# Side-chain replacements in a nanobody against ThiS

The target is the sulfur carrier protein ThiS from Gammaproteobacteria: MEVRLNGETQTFSDNLTVAGVLEELGYDEHGVRVVRNGERVPESQFAEVTINHGDRVEIAEDGGGG

The starting binder is a 119-residue nanobody: EVQLVESGGGLVQPGGSLRLSCAASGFSLSFFIMSWVRQAPGKGLEWVSYIRGLNGRTNYADSVKGRFTISRDNSKNTLYLQMNSLRAEDTASYYCARVKGRSGEFTVWGQGTLVTVSS

Predicted complex (target, then binder):
């Protein structure tokens, strides 16, 4: 699937949840904020909410600058 | 198709400097956690450094801290390792790798570039 991630197109495996996308990217679910198509996905729903082809997803990790 | 190609290795004297490059294709390195790892001849893999794509945070193995700098240029989709004050023990094949999961598994890596530090 193709996803517009933080304003750039990125390809992922089909049928991933938010948790699955974070795992593909290498991130822990804690300390990450996710907005899908303008709606925040709470951490308790990361394993349940599916990301679809063409979705607009914004992901931010706490603690920048490293 | 995801691909990583390392370059920039060579022969350098102790105390010298070298800059490695890792060109990524098939994905944007601006989102992923990327690592440099190395393997000295006849030895196992040793983690060197990472950069976290989303926030830019970096970390280093104690053996290279203060001498090596990981960086990237997202407009070129390229990862770098600046190596200064090189020592004989830095002699290795250097690989860039894309990290997956919290376990730190590497899902994609290149063929490596050889760095030899010898007088």
């Amino acid at each position: 699937m193709e996803v517009r991630l933080n304003g750039e197109t990125q390809t992922f495996s089909d049928n991933l949840t938010v948790a699955g996308v974070l795992e593909e990217l290498g991130y822990d679910e804690h300390g990450v904020r996710v907005v899908r198509n303008g709606e925040r996905v709470p951490e308790s729903q990361f394993a349940e909410v599916t990301i679809n082809h063409g979705d607009r997803v914004e992901i931010a990790e706490d603690g920048g600058g490293g | 198709e995801v691909q990583l190609v390392e370059s920039g290795g060579g022969l350098v004297q102790p105390g010298g400097s070298l800059r490695l490059s890792c060109a990524a294709s098939g994905f944007s390195l601006s989102f992923f956690i990327m690592s440099w790892v190395r393997q000295a001849p006849g030895k196992g893999l040793e983690w060197v450094s990472y950069i976290r794509g989303l926030n830019g945070r970096t970390n280093y193995a104690d053996s290279v801290k203060g001498r090596f700098t990981i960086s990237r240029d997202n407009s070129k989709n390229t990862l770098y390792l600046q190596m200064n004050s090189l020592r004989a023990e830095d002699t290795a094949s250097y690989y860039c790798a894309r990290v997956k999961g919290r376990s730190g598994e590497f899902t994609v890596w290149g063929q490596g570039t050889l760095v030899t530090v010898s007088s």

The site spans the target's strand residues L5, E8, Q10, I59 and E61, the helical E23 to L25, and the following loop, G26 to D28. The nanobody's CDR1 loop meets E8, Q10 and the end of the helix, CDR2 lies against Y27, I59 and E61, and CDR3 reaches E23 and D28. Numbering is sequential along each chain, not by an antibody scheme.

All structures and binding effects here are computed rather than measured, and may be mistaken. Each mutant is made from the current lead, the best design so far, and compared with it.

## R102K

What happens if lysine replaces arginine at binder position 102, in CDR3?

Prediction: Binding is expected to stay about the same, so the starting design remains the current lead. R102 forms a salt bridge with the target's D28, whereas K102 only rests against it. Losing this ion pair appears to cost little, at least while the positive charge remains.

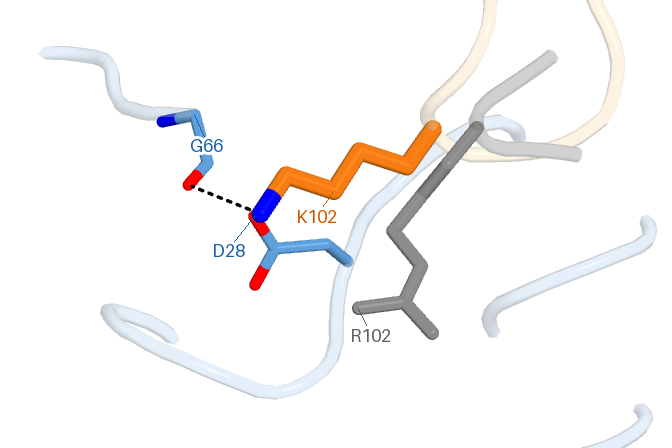
R102K beside target D28 and G66, with the old side chain gray, the new one orange and target residues blue. Dashes in these pictures mark polar contacts in a single prediction; the description keeps to bonds found in a majority of the models.

## G101E

How does the neighboring CDR3 position respond to glutamate in place of glycine?

Prediction: The replacement is expected to help, and this mutant becomes the current lead. G101 makes a backbone hydrogen bond with the target's E23. E101 bonds instead with the backbone of target G26, lies against Y27 and D28, and hydrogen-bonds to the D28 backbone. The binder's K100 also gains a salt bridge with E23.

This closer fit to the target loop seems to outweigh a like charge near target E61 and some lost contacts, including the R102 salt bridge.

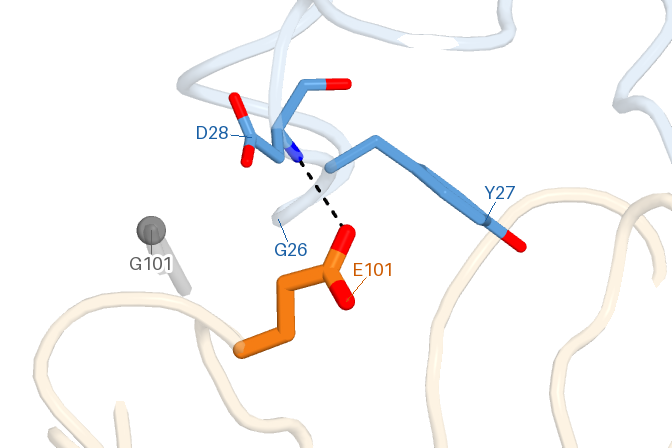
G101E with target G26, Y27 and D28, the old binder laid onto the new pose.

## S28R

What does arginine do in place of serine at binder position 28, in CDR1?

Prediction: No real change in binding is expected, and the current lead keeps serine. The hydrogen bond to the target's E8 becomes a salt bridge, and the backbone bond to Q10 persists. Elsewhere, binder R52 loses contact with target Y27, which may offset any benefit.

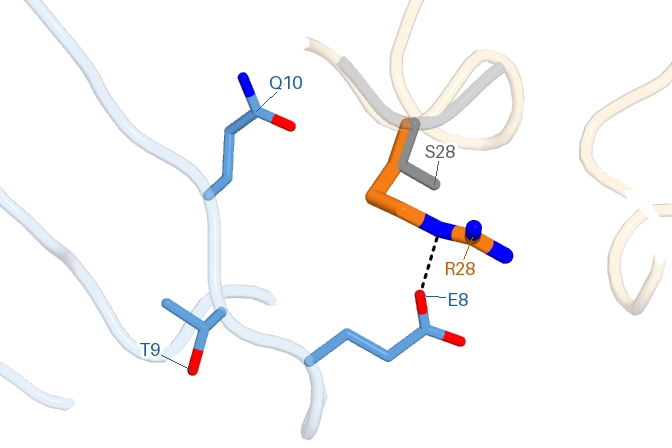
S28R with target E8, T9 and Q10.

## F31W

Suppose the binder's F31, also in CDR1, grows into tryptophan. What follows?

Prediction: This should help binding, and W31 joins E101 in the current lead. F31 sits against the target's L5, E8 and Q10. W31 trades Q10 for N6, adds a hydrogen bond to E8 and keeps the backbone bond to Y27. Tryptophan offers a broader ring with an NH donor, which plausibly suits this partly greasy, partly polar patch. Binder L54 also regains contact with I59, and the R102 salt bridge returns.

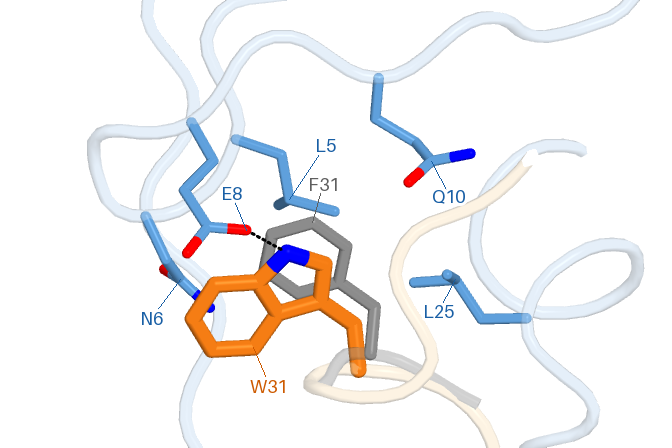
F31W among target L5, N6, E8, Q10 and L25.

## L54Y

How does tyrosine compare with leucine at binder position 54, in CDR2?

Prediction: It is expected to hurt badly, and the current lead stands. L54 nestles against the target's Y27, I59 and E61, with its backbone hydrogen-bonded to Y27. The mutant cannot be placed reliably on the target, so its contacts are unknown. A rigid ring may be the wrong shape for this space.

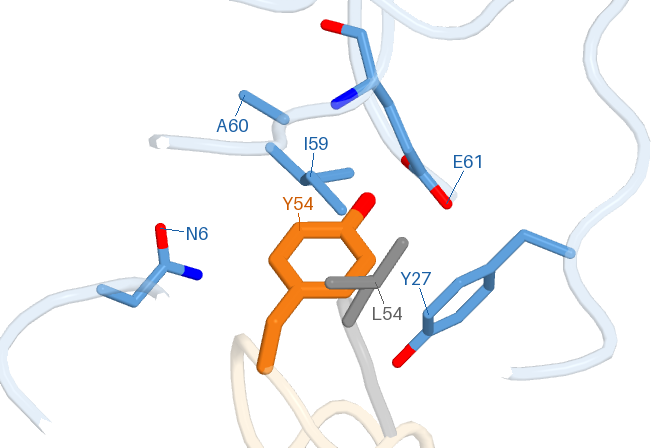
L54Y with target N6, Y27, I59, A60 and E61.

## N55K

What is the effect of lysine at the binder's N55, next along CDR2?

Prediction: A large loss of binding is expected, so asparagine stays. N55 touches the target's E61 and hydrogen-bonds to it. Lysine might seem a natural partner for glutamate, yet no dependable binding arrangement emerges. Perhaps the short amide has a reach and direction that the longer chain cannot reproduce.

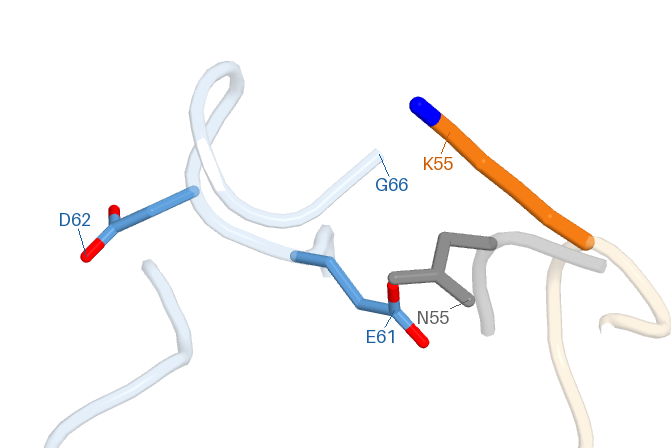
N55K near target E61, D62 and G66.

## G53E

What about glutamate for the binder's G53, in the same loop?

Prediction: The replacement is expected to hurt severely and is not kept. G53 hydrogen-bonds to the target's Y27 through its backbone, while the mutant's position on the target is unresolved. Glycine may be needed for a tight turn or close approach, and added negative charge could also be unwelcome beside this acidic surface.

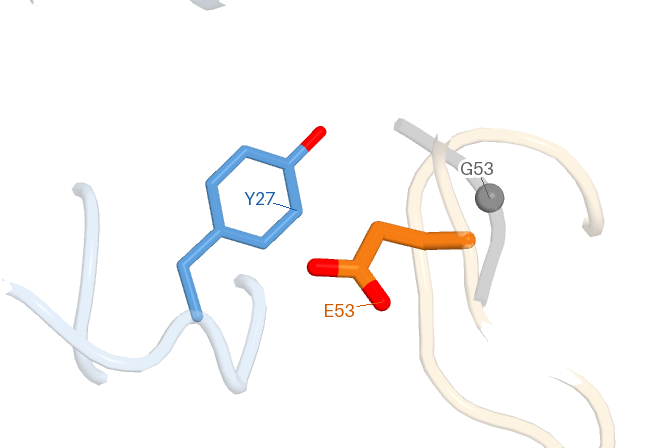
G53E beside target Y27.

## S28R with W31 present

How does arginine at binder position 28 fare now that the current lead carries W31?

Prediction: Here it is expected to help, and R28 enters the current lead. Arginine again replaces serine's hydrogen bond with a salt bridge to the target's E8 and retains the backbone bond to Q10. This time it also lies snugly against E8, and no contact is lost elsewhere. The two backgrounds differ only at position 31, so tryptophan may arrange this corner in a way that favors arginine.

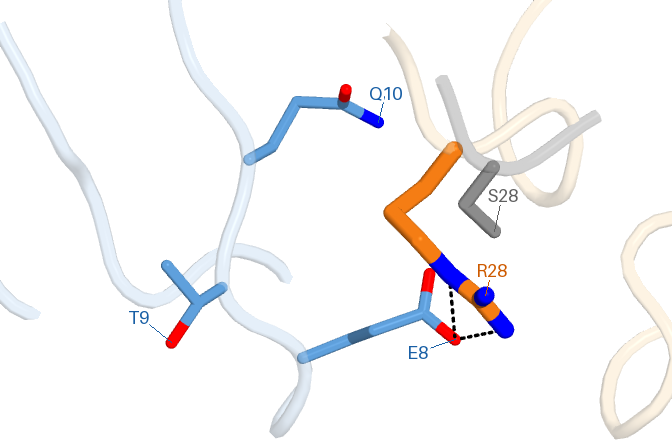
S28R with target E8, T9 and Q10.

## L54I

What if the binder's L54 becomes its isomer, isoleucine?

Prediction: This is expected to hurt greatly, and leucine is retained. I54 has the same contacts with the target's Y27, I59 and E61. Elsewhere, binder R28 and N55 sit less closely against E8 and E61, respectively. These small changes do not explain so large a penalty, though branching nearer the backbone might strain the loop.

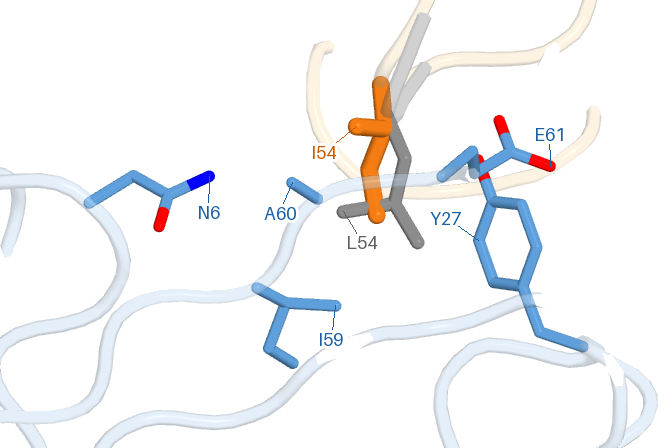
L54I with target N6, Y27, I59, A60 and E61.

## F32G

How does the design respond to glycine at the binder's F32, in CDR1?

Prediction: Binding should suffer heavily, leaving the current lead unchanged. The phenylalanine ring covers the target's Q10, E24 and L25, whereas G32 merely grazes Y27. Binder R52 and E101 also lose their contact with Y27. The ring probably both fills the space between strand and helix and steadies the surrounding interface.

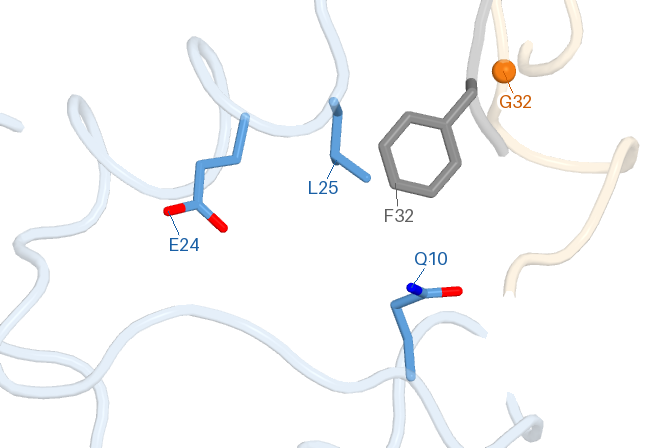
F32G with target Q10, E24 and L25.

## E101P

What does proline do at the binder's E101, in CDR3?

Prediction: It is expected to hurt a great deal, so glutamate stays. E101's bonds to the target's G26 and D28 vanish, as does its contact with Y27, leaving P101 only brushing G26. Binder F32 and K100 also slip away from E24 and G26, respectively. Proline lacks a backbone NH and restricts the chain, which likely spoils the pairing between the loops.

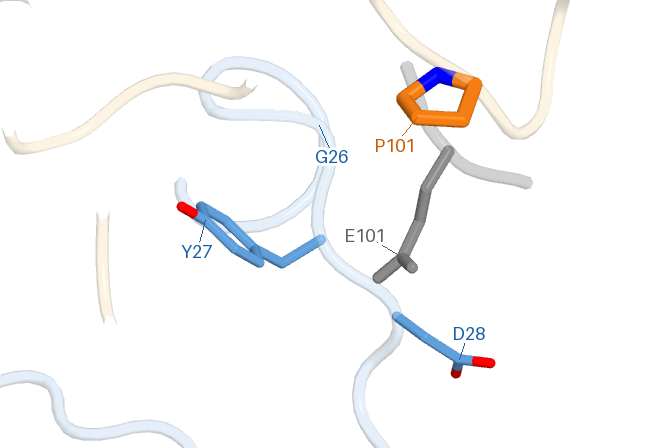
E101P with target G26, Y27 and D28.

## R28I

How does isoleucine perform in place of the binder's R28?

Prediction: A steep drop in binding is expected, and the current lead holds. The salt bridge to the target's E8 and the backbone bond to Q10 disappear, and I28 finds no lasting partner. Binder S30 loses a hydrogen bond to E8, F32 leaves Q10, and W31 shifts from N6 toward Q10 and L25. Arginine appears to help position the whole of CDR1.

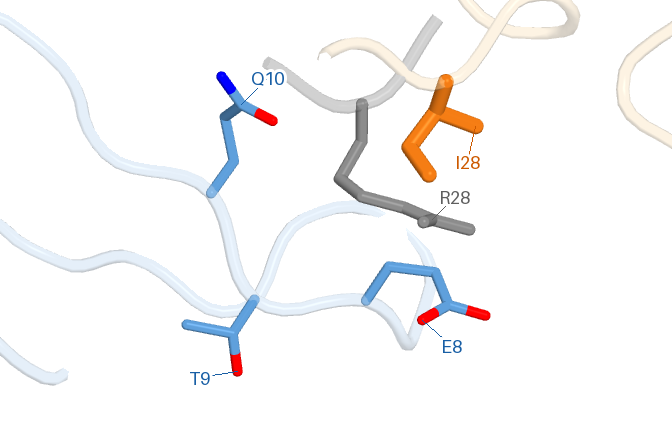
R28I with target E8, T9 and Q10.

## R28Y

And what of tyrosine at that same binder position?

Prediction: This replacement is expected to hurt sharply and is set aside. Y28 still leans on the target's E8, but makes neither the salt bridge nor the backbone bond to Q10. As with isoleucine, binder S30, W31 and F32 lose their contacts with E8, N6 and Q10, respectively. Bulk alone seems a poor substitute for a well-placed polar group.

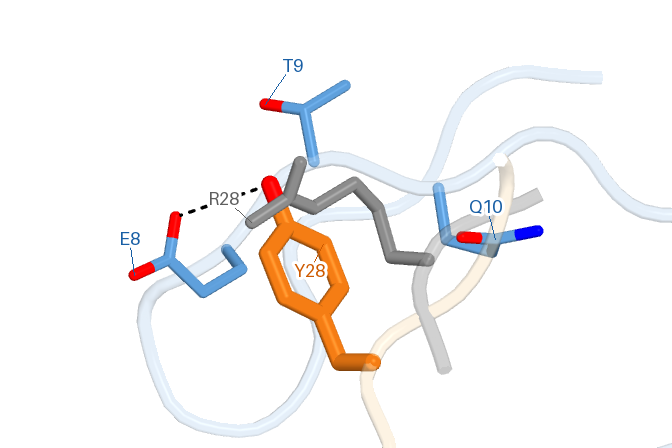
R28Y with target E8, T9 and Q10.

## W31K

What happens when lysine takes the place of the binder's W31?

Prediction: The change should hurt substantially, and tryptophan remains. In the current lead, W31 rests on the target's L5 and N6 and hydrogen-bonds to E8 and the L5 backbone. The lysine mutant yields no trustworthy model of the complex. Since phenylalanine is workable here and tryptophan better, a flat aromatic surface probably matters more than a charge opposite E8.

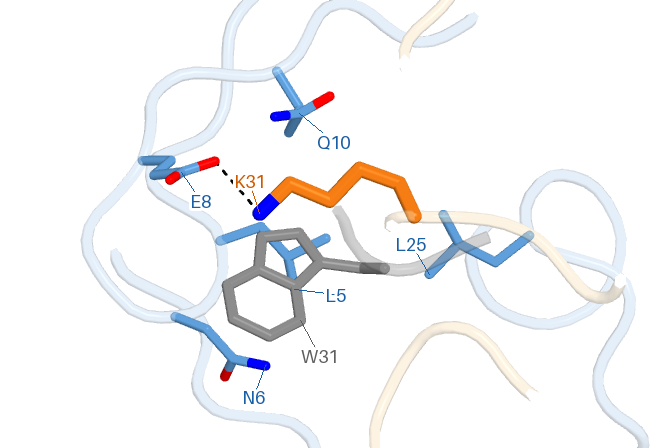
W31K among target L5, N6, E8, Q10 and L25.

## L54K

How does lysine fare at the binder's L54, in CDR2?

Prediction: Binding is expected to be far weaker, so the current lead is unchanged. Leucine's fit against the target's Y27, I59 and E61 gives way to a complex too uncertain to interpret. With aromatic, isomeric and charged replacements all faring poorly, this spot seems to select for leucine's particular shape.

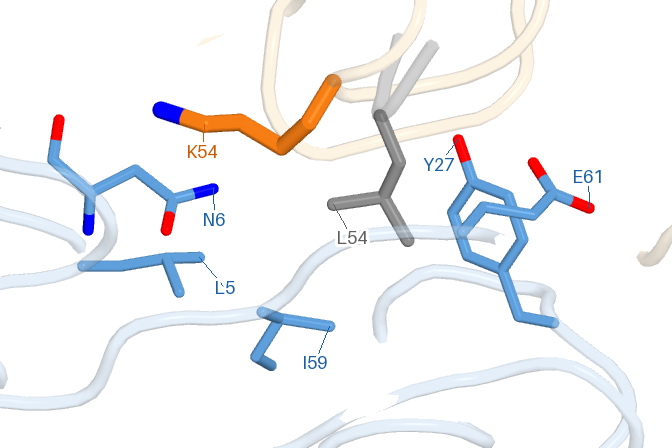
L54K with target L5, N6, Y27, I59 and E61, the mutant laid onto the earlier design's pose.

## E101M

What follows from methionine at the binder's E101, in CDR3?

Prediction: It is expected to hurt, though less than proline, and glutamate is kept. M101 preserves the backbone bond with the target's G26 and removes the like charge near E61. However, it loses the contacts with Y27 and D28, including the bond to the D28 backbone, and new bonds from binder I33 and N55 do not compensate. Glutamate's carboxylate therefore seems to contribute beyond what the backbone supplies.

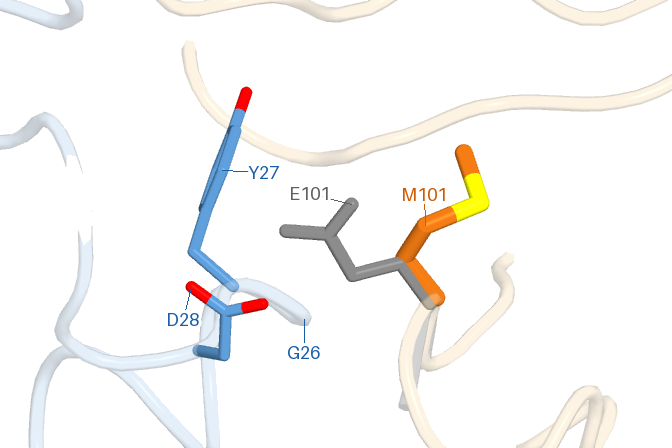
E101M with target G26, Y27 and D28.

## The resulting design and what ThiS asks of a binder

The best design overall carries G101E, F31W and S28R: EVQLVESGGGLVQPGGSLRLSCAASGFRLSWFIMSWVRQAPGKGLEWVSYIRGLNGRTNYADSVKGRFTISRDNSKNTLYLQMNSLRAEDTASYYCARVKERSGEFTVWGQGTLVTVSS

It is predicted to bind far better than the starting nanobody, with moderate confidence in the modelled interface.

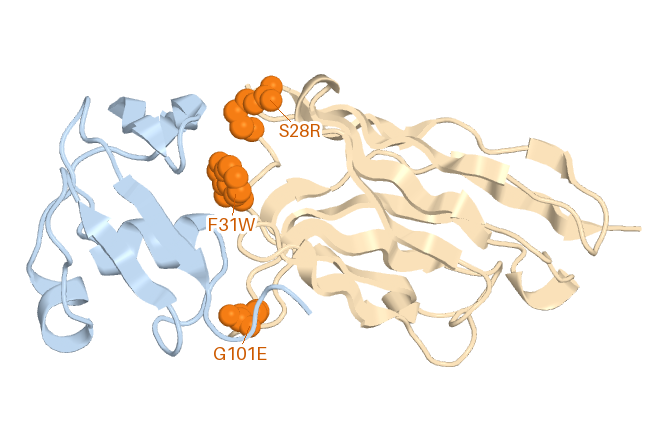
The whole final complex, with the target pale blue, the binder pale orange and side chains that differ from the start as orange spheres.

In CDR1, the predictions favor tryptophan at 31 against the target's L5, N6 and E8, and a ring at 32 over Q10, E24 and L25. Arginine at 28 pairs with E8, although its advantage appears only with W31. In CDR2, they favor keeping G53, L54 and N55, a compact fit around the target's Y27, I59 and E61. In CDR3, they favor glutamate at 101, bonded to the backbone of the target's G26 to D28 loop, while 102 accepts arginine or lysine.

They argue against isoleucine or tyrosine at 28, glycine at 32, glutamate at 53, any of the tested substitutes for L54, and proline or methionine at 101. They also warn against adding positive charge simply because the target is acidic: lysine at 31, 54 or 55 is expected to hurt badly. Shape and hydrogen-bond geometry appear to decide where a charge is useful.